# Antibody variants against ribosomal protein uL24

A surface crowded with lysines is a difficult partner: their charged tips are well solvated, while their long hydrocarbon stems offer only narrow surfaces for packing. This site on large ribosomal subunit protein uL24 from Syntrophobacter fumaroxidans mixes such lysines with hydroxyl groups, an aspartate and a few nonpolar side chains. The binder is an antibody Fv. All structures and outcomes here come from a predictive model rather than measurement, and real binding may differ.

Target sequence: MKGQKSYRIKKNDTVMVVTGKDKGKSGKVLRVIYKKDRAIVEKLNMIKRHMKPSQQNRQGGILEKESPIHISNLMLICAKCTDPTRVGYKVLDDNKKVRFCKKCNEVID

Starting design: VH: QVQLVESGGGVVRPGRSLRLSCAASGFTFSDYAMNWVRQAPGKGLEWVAYINDASILIYYRDSVKGRFTISRDDSKNTLYLQMNSLRTEDTAVYYCARDKLIRIDEYSYHKYMDVWGLGTTVTVSS VL: DIVMTQSPLSLSVTPGEPASISCRSSQSVLAGDGYNYLDWYLQKPGHSPQLLIYLASRRFSGVPDRFSGSGSGTEYTLKISRVEAEDVGVYYCMQSFIGPRTFGQGTKLEIK

Numbering runs sequentially along each chain and follows no antibody scheme. Each mutant is made from, and compared with, the working design, meaning the best so far.

## Arginine in place of heavy-chain Lys111

Arginine at heavy-chain position 111 is predicted to be harmful and is not kept. The lysine hydrogen-bonds to the backbone and side chain of target Thr82 and forms a salt bridge with target Asp83. Arginine only grazes both, suggesting that the shape of the charged group matters.

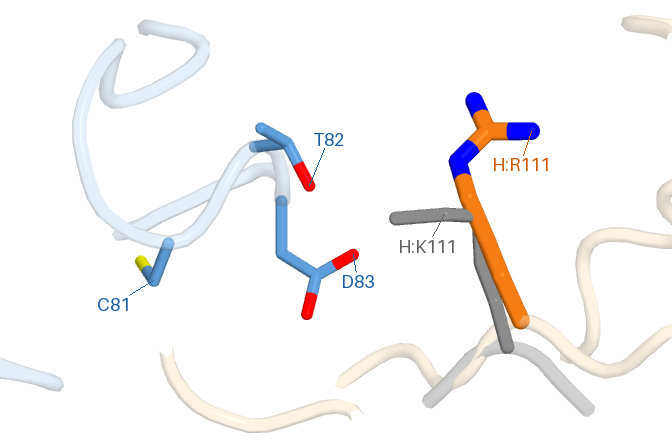
Arginine (orange) in place of heavy-chain Lys111 (gray), with target Cys81, Thr82 and Asp83 (blue). The close-ups each come from a single predicted structure, whose polar contacts are dashed; the text counts only contacts that most of the models share.

## Alanine in place of heavy-chain Asn52, aspartate in place of light-chain Gly99

This double mutant is less likely to bind, by the model, and is set aside. Alanine gives up a faint contact with target Ser26. Aspartate retains glycine's backbone hydrogen bond to target Lys80, rests against Cys81 and hydrogen-bonds to Thr82. Elsewhere, heavy-chain Asp31 loses its salt bridge to target Lys25. Neither change can be blamed alone.

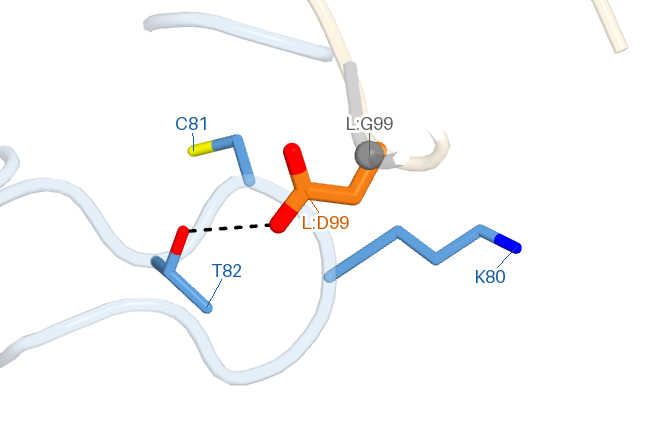
Aspartate in place of light-chain Gly99, with target Lys80, Cys81 and Thr82.

## Tyrosine in place of heavy-chain Asp31

Tyrosine here is expected to enhance affinity and enters the working design. The salt bridge to target Lys25 gives way to packing against that lysine, and heavy-chain Asp53 gains a hydrogen bond to the backbone of target Ser26. Covering a lysine's stem may compensate for losing an exposed ion pair.

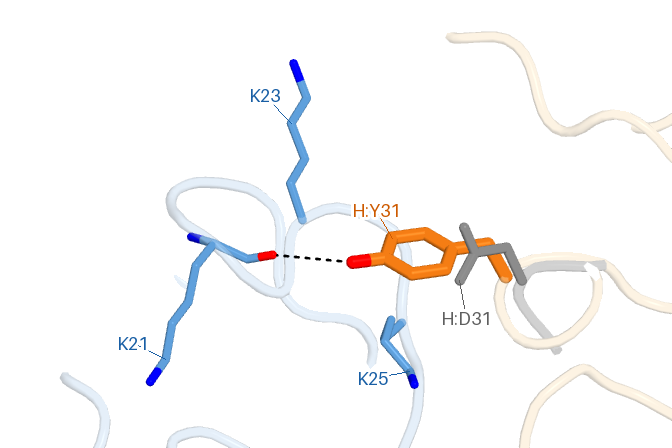
Tyrosine in place of heavy-chain Asp31, with target Lys21, Lys23 and Lys25.

## Arginine in place of light-chain Tyr37

The change to arginine is predicted to be slightly helpful and is carried forward. Like tyrosine, it lies against target Lys103, but it adds a salt bridge to target Asp83. Repulsion from the nearby lysine may offset part of that gain.

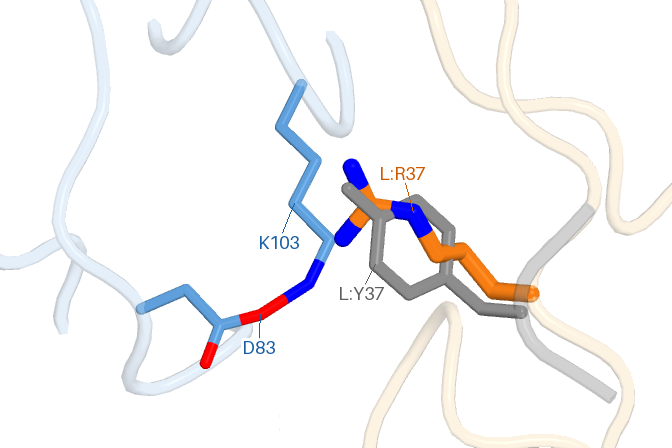
Arginine in place of light-chain Tyr37, with target Asp83 and Lys103.

## Threonine in place of heavy-chain Tyr50

Threonine is predicted to be harmless but no improvement, so tyrosine stays. The ring touches target Thr82, whereas the shorter side chain makes no lasting contact. That packing appears dispensable, perhaps because other binder residues also engage this threonine.

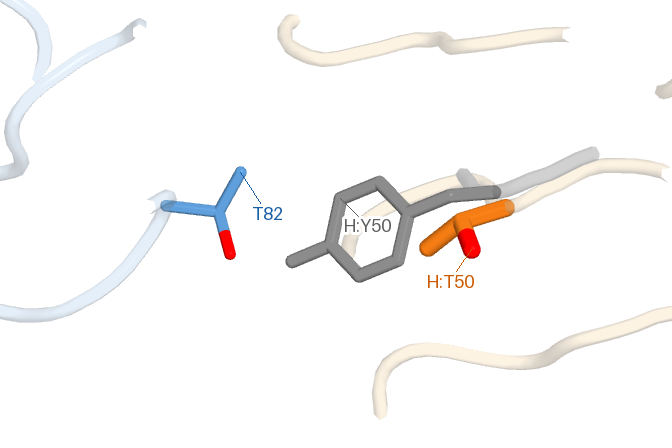
Threonine in place of heavy-chain Tyr50, with target Thr82.

## Aspartate in place of heavy-chain Tyr107

Expected affinity hardly moves with aspartate here, and the working design stands. Packing against target Arg86 persists and is joined by a salt bridge to it. Meanwhile, light-chain Arg37 loses its bridge to target Asp83, so the effects may cancel.

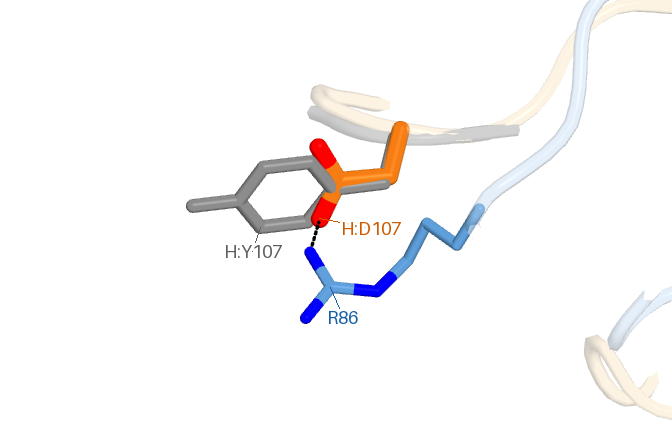
Aspartate in place of heavy-chain Tyr107, with target Arg86.

## Aspartate in place of heavy-chain Tyr31, threonine in place of heavy-chain Ile56

Together these changes are predicted to be neutral, and neither is adopted. Tyrosine packs against target Lys25 and, in the working design, hydrogen-bonds to the Lys21 backbone; aspartate merely brushes Lys25. Threonine trades isoleucine's packing across target Thr14, Gly27 and Lys28 for a hydrogen bond to Thr14.

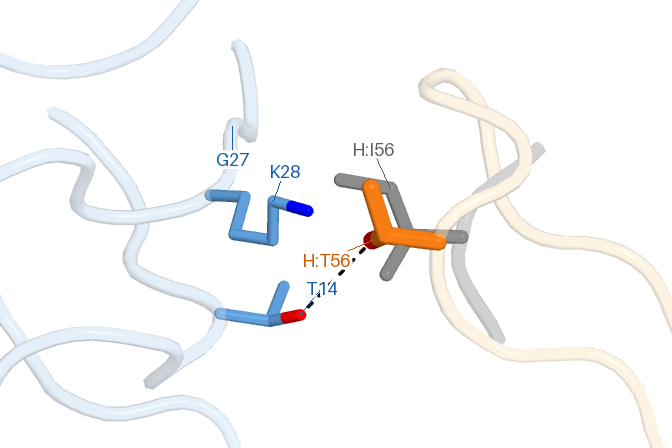
Threonine in place of heavy-chain Ile56, with target Thr14, Gly27 and Lys28.

## Leucine in place of heavy-chain Asp53

The leucine mutant is far less likely to bind, by the model, and is discarded. Aspartate hydrogen-bonds to both the backbone and the hydroxyl of target Ser26. Leucine's side chain can do neither, which may explain why this mutant cannot be placed reliably on the target.

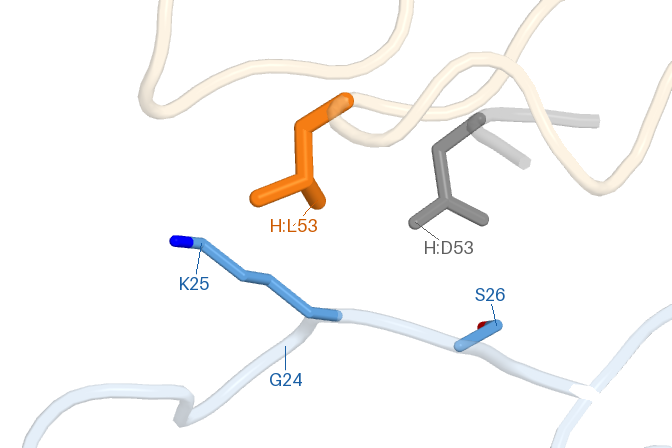
Leucine in place of heavy-chain Asp53, with target Gly24, Lys25 and Ser26.

## Tyrosine in place of heavy-chain Ile56

Tyrosine at this position is expected to reduce affinity greatly, so isoleucine remains. The ring still meets target Gly27 and Lys28 and adds a hydrogen bond to Glu42, but loses Thr14. Heavy-chain Tyr31 also loses its bond to target Lys21. The extra bulk may shift how the neighboring loops sit.

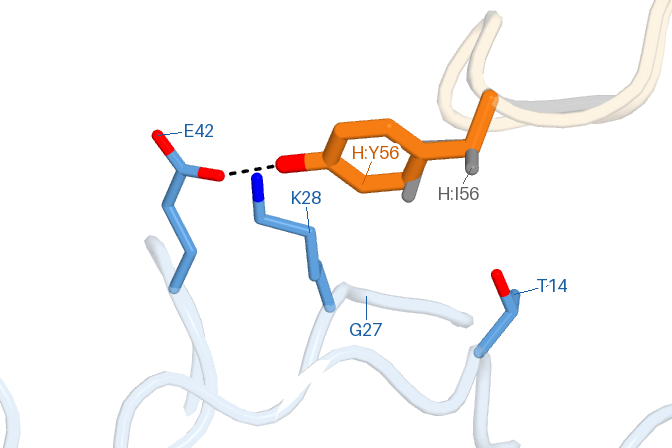
Tyrosine in place of heavy-chain Ile56, with target Thr14, Gly27, Lys28 and Glu42.

## Glutamine in place of both heavy-chain Ala33 and Arg103

The pair of glutamines is predicted to be slightly helpful, and both join the working design. Neither original residue steadily contacts the target. Afterward, heavy-chain Gln33 just reaches target Thr82, while heavy-chain Gln103 still has no stable partner. Removing positive charge near a basic target could help, but the contacts neither explain the gain nor assign it.

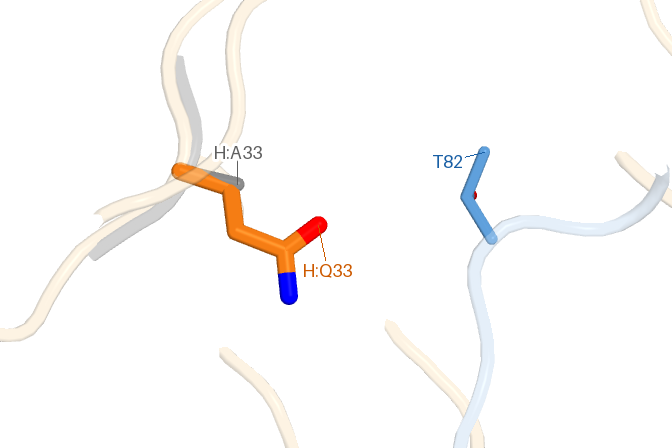
Glutamine in place of heavy-chain Ala33, with target Thr82.

## Tyrosine in place of light-chain Arg37

Restoring tyrosine leaves expected affinity about level, so arginine is retained. The salt bridge to target Asp83 disappears, but tyrosine packs against target Lys103 and hydrogen-bonds to it without charge repulsion. In this background the two arrangements seem equivalent.

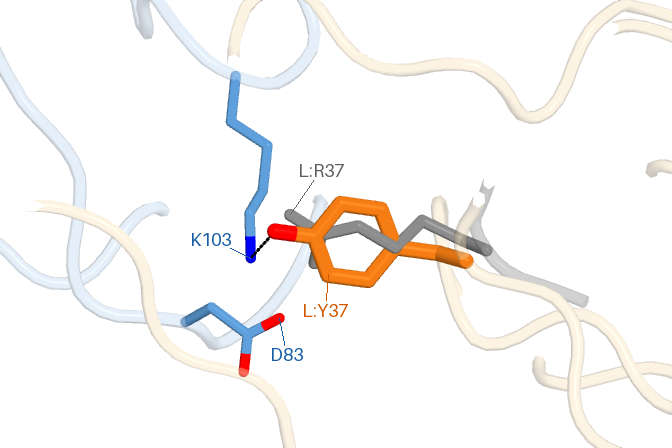
Tyrosine in place of light-chain Arg37, with target Asp83 and Lys103.

## Aspartate in place of light-chain Ala31

By the model, the aspartate mutant is about as likely to bind, and it is not taken forward. Either side chain rests on target Lys103. Light-chain Asp33 gains a salt bridge to target Arg86 as light-chain Arg37 loses its own to target Asp83, possibly an even exchange.

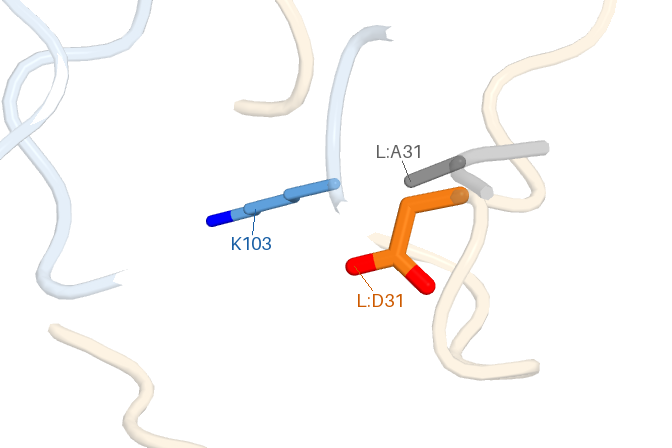
Aspartate in place of light-chain Ala31, with target Lys103.

## Tryptophan in place of heavy-chain Tyr107

Tryptophan is predicted to be harmless, without benefit, and tyrosine is kept. Both rings lie against target Arg86, and the larger one finds no additional partner.

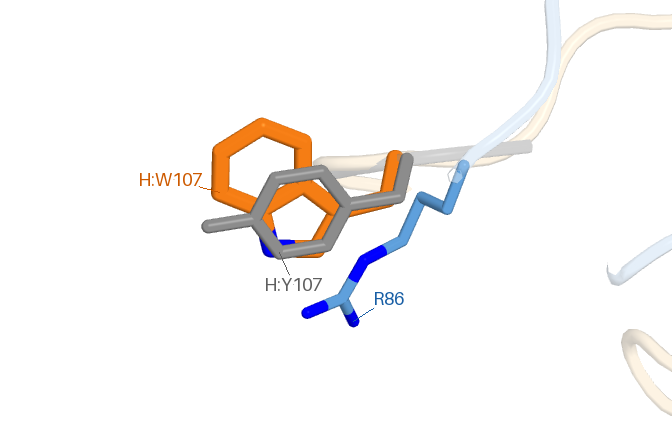
Tryptophan in place of heavy-chain Tyr107, with target Arg86.

## Threonine in place of heavy-chain Asp53, glutamate in place of heavy-chain Tyr107

This combination is predicted to be very harmful and is dropped. Threonine loses aspartate's hydrogen bonds to target Ser26, and heavy-chain Tyr31 lets go of target Lys21 and Lys25. Glutamate preserves packing against target Arg86 and adds a salt bridge. Earlier single mutants point to losing the aspartate as the likelier cause, though neither change is tested alone.

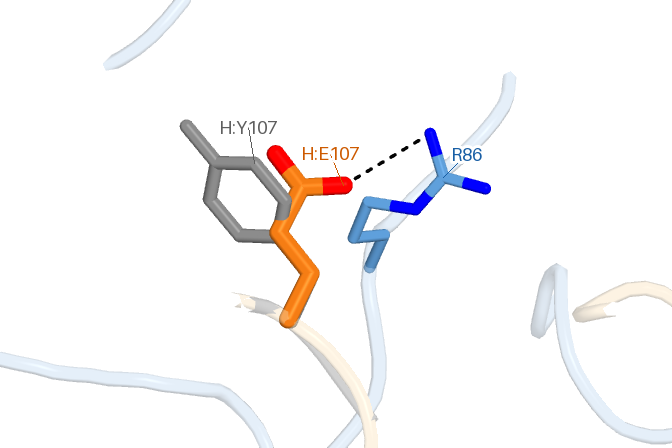
Glutamate in place of heavy-chain Tyr107, with target Arg86.

## Aspartate in place of heavy-chain Tyr31

On its own, the return to aspartate is expected to leave affinity much the same, and tyrosine stays. The bond to the target's Lys21 backbone goes, and packing against Lys25 dwindles to a glancing touch. Tyrosine's earlier advantage does not recur here, and the contacts do not show why.

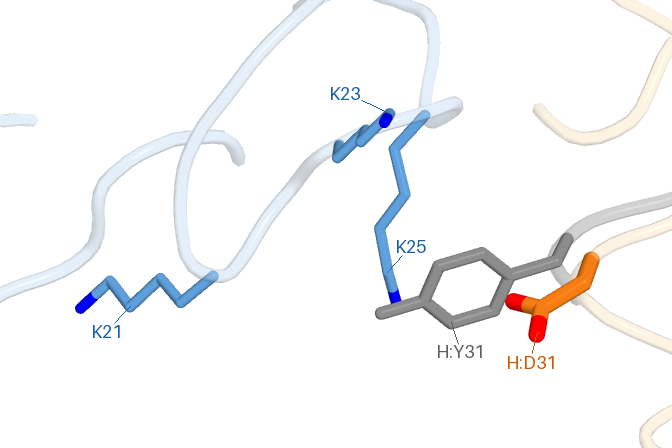
Aspartate in place of heavy-chain Tyr31, with target Lys21, Lys23 and Lys25.

## Isoleucine in place of light-chain Phe97

Isoleucine is predicted to make little difference and is not adopted. Packing moves from target Cys104 to Lys103, and light-chain Arg37 loses its bridge to target Asp83. Either nonpolar side chain appears adequate here.

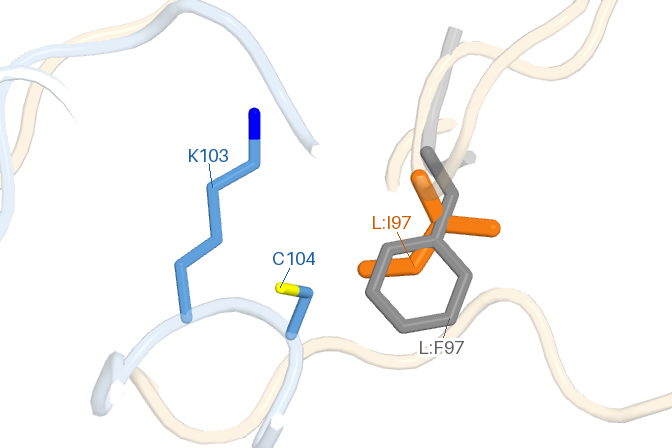
Isoleucine in place of light-chain Phe97, with target Lys103 and Cys104.

## Aspartate in place of heavy-chain Tyr109

Aspartate here is expected to reduce affinity sharply and is rejected. Tyrosine covers target Met16, Met75 and Pro84, while its backbone hydrogen-bonds to target Lys103. The mutant yields no dependable bound structure, plausibly because a small charged group cannot cover this nonpolar patch and is costly to bury.

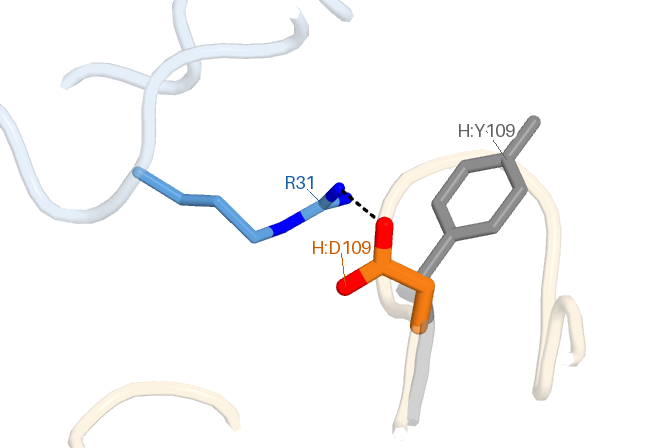
Aspartate in place of heavy-chain Tyr109, with the previous binder overlaid on the new pose and target Arg31 drawn.

## The resulting design

The best design overall carries heavy-chain Tyr31, Gln33 and Gln103 together with light-chain Arg37. By the model, it is far more likely to bind than the starting design, and its interface is predicted with confidence.

Final design: VH: QVQLVESGGGVVRPGRSLRLSCAASGFTFSYYQMNWVRQAPGKGLEWVAYINDASILIYYRDSVKGRFTISRDDSKNTLYLQMNSLRTEDTAVYYCARDKLIQIDEYSYHKYMDVWGLGTTVTVSS VL: DIVMTQSPLSLSVTPGEPASISCRSSQSVLAGDGYNRLDWYLQKPGHSPQLLIYLASRRFSGVPDRFSGSGSGTEYTLKISRVEAEDVGVYYCMQSFIGPRTFGQGTKLEIK

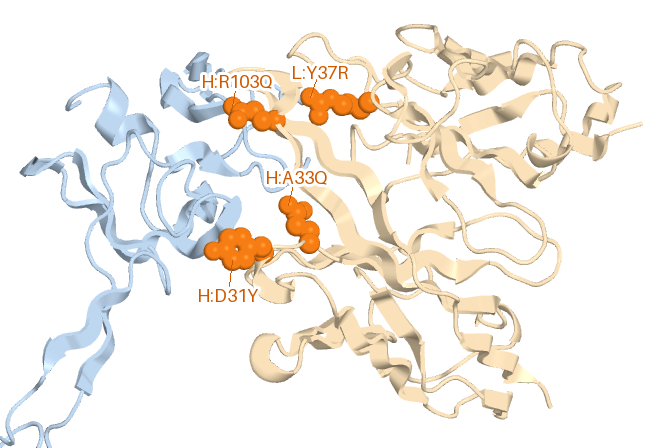
The whole complex, with the target pale blue, the binder pale orange and side chains that differ from the start as orange spheres.

## What this target wants from a binder

The predictions favor an interface carried by the heavy chain. Its Asp53 supplies hydrogen-bond acceptors for target Ser26, and its Tyr109 supplies a ring for target Met16, Met75 and Pro84. Heavy-chain Lys111 suits target Thr82 and Asp83 better than arginine does. Heavy-chain position 56 favors a compact side chain: isoleucine, or possibly threonine, which is tested only alongside another change.

Other positions allow more freedom. Heavy-chain position 107 accepts tyrosine, tryptophan or aspartate, and heavy-chain position 50 and light-chain positions 31 and 97 tolerate the alternatives tried. Heavy-chain Tyr31 and light-chain Arg37 are reasonable choices, although either can be reverted in the final design at little predicted cost.

The predictions argue against leucine or probably threonine at heavy-chain position 53, a bulky ring at 56 and an acid at 109. Nor do they reward adding acidic residues simply because the target is basic: no mutant that introduces one is expected to enhance affinity.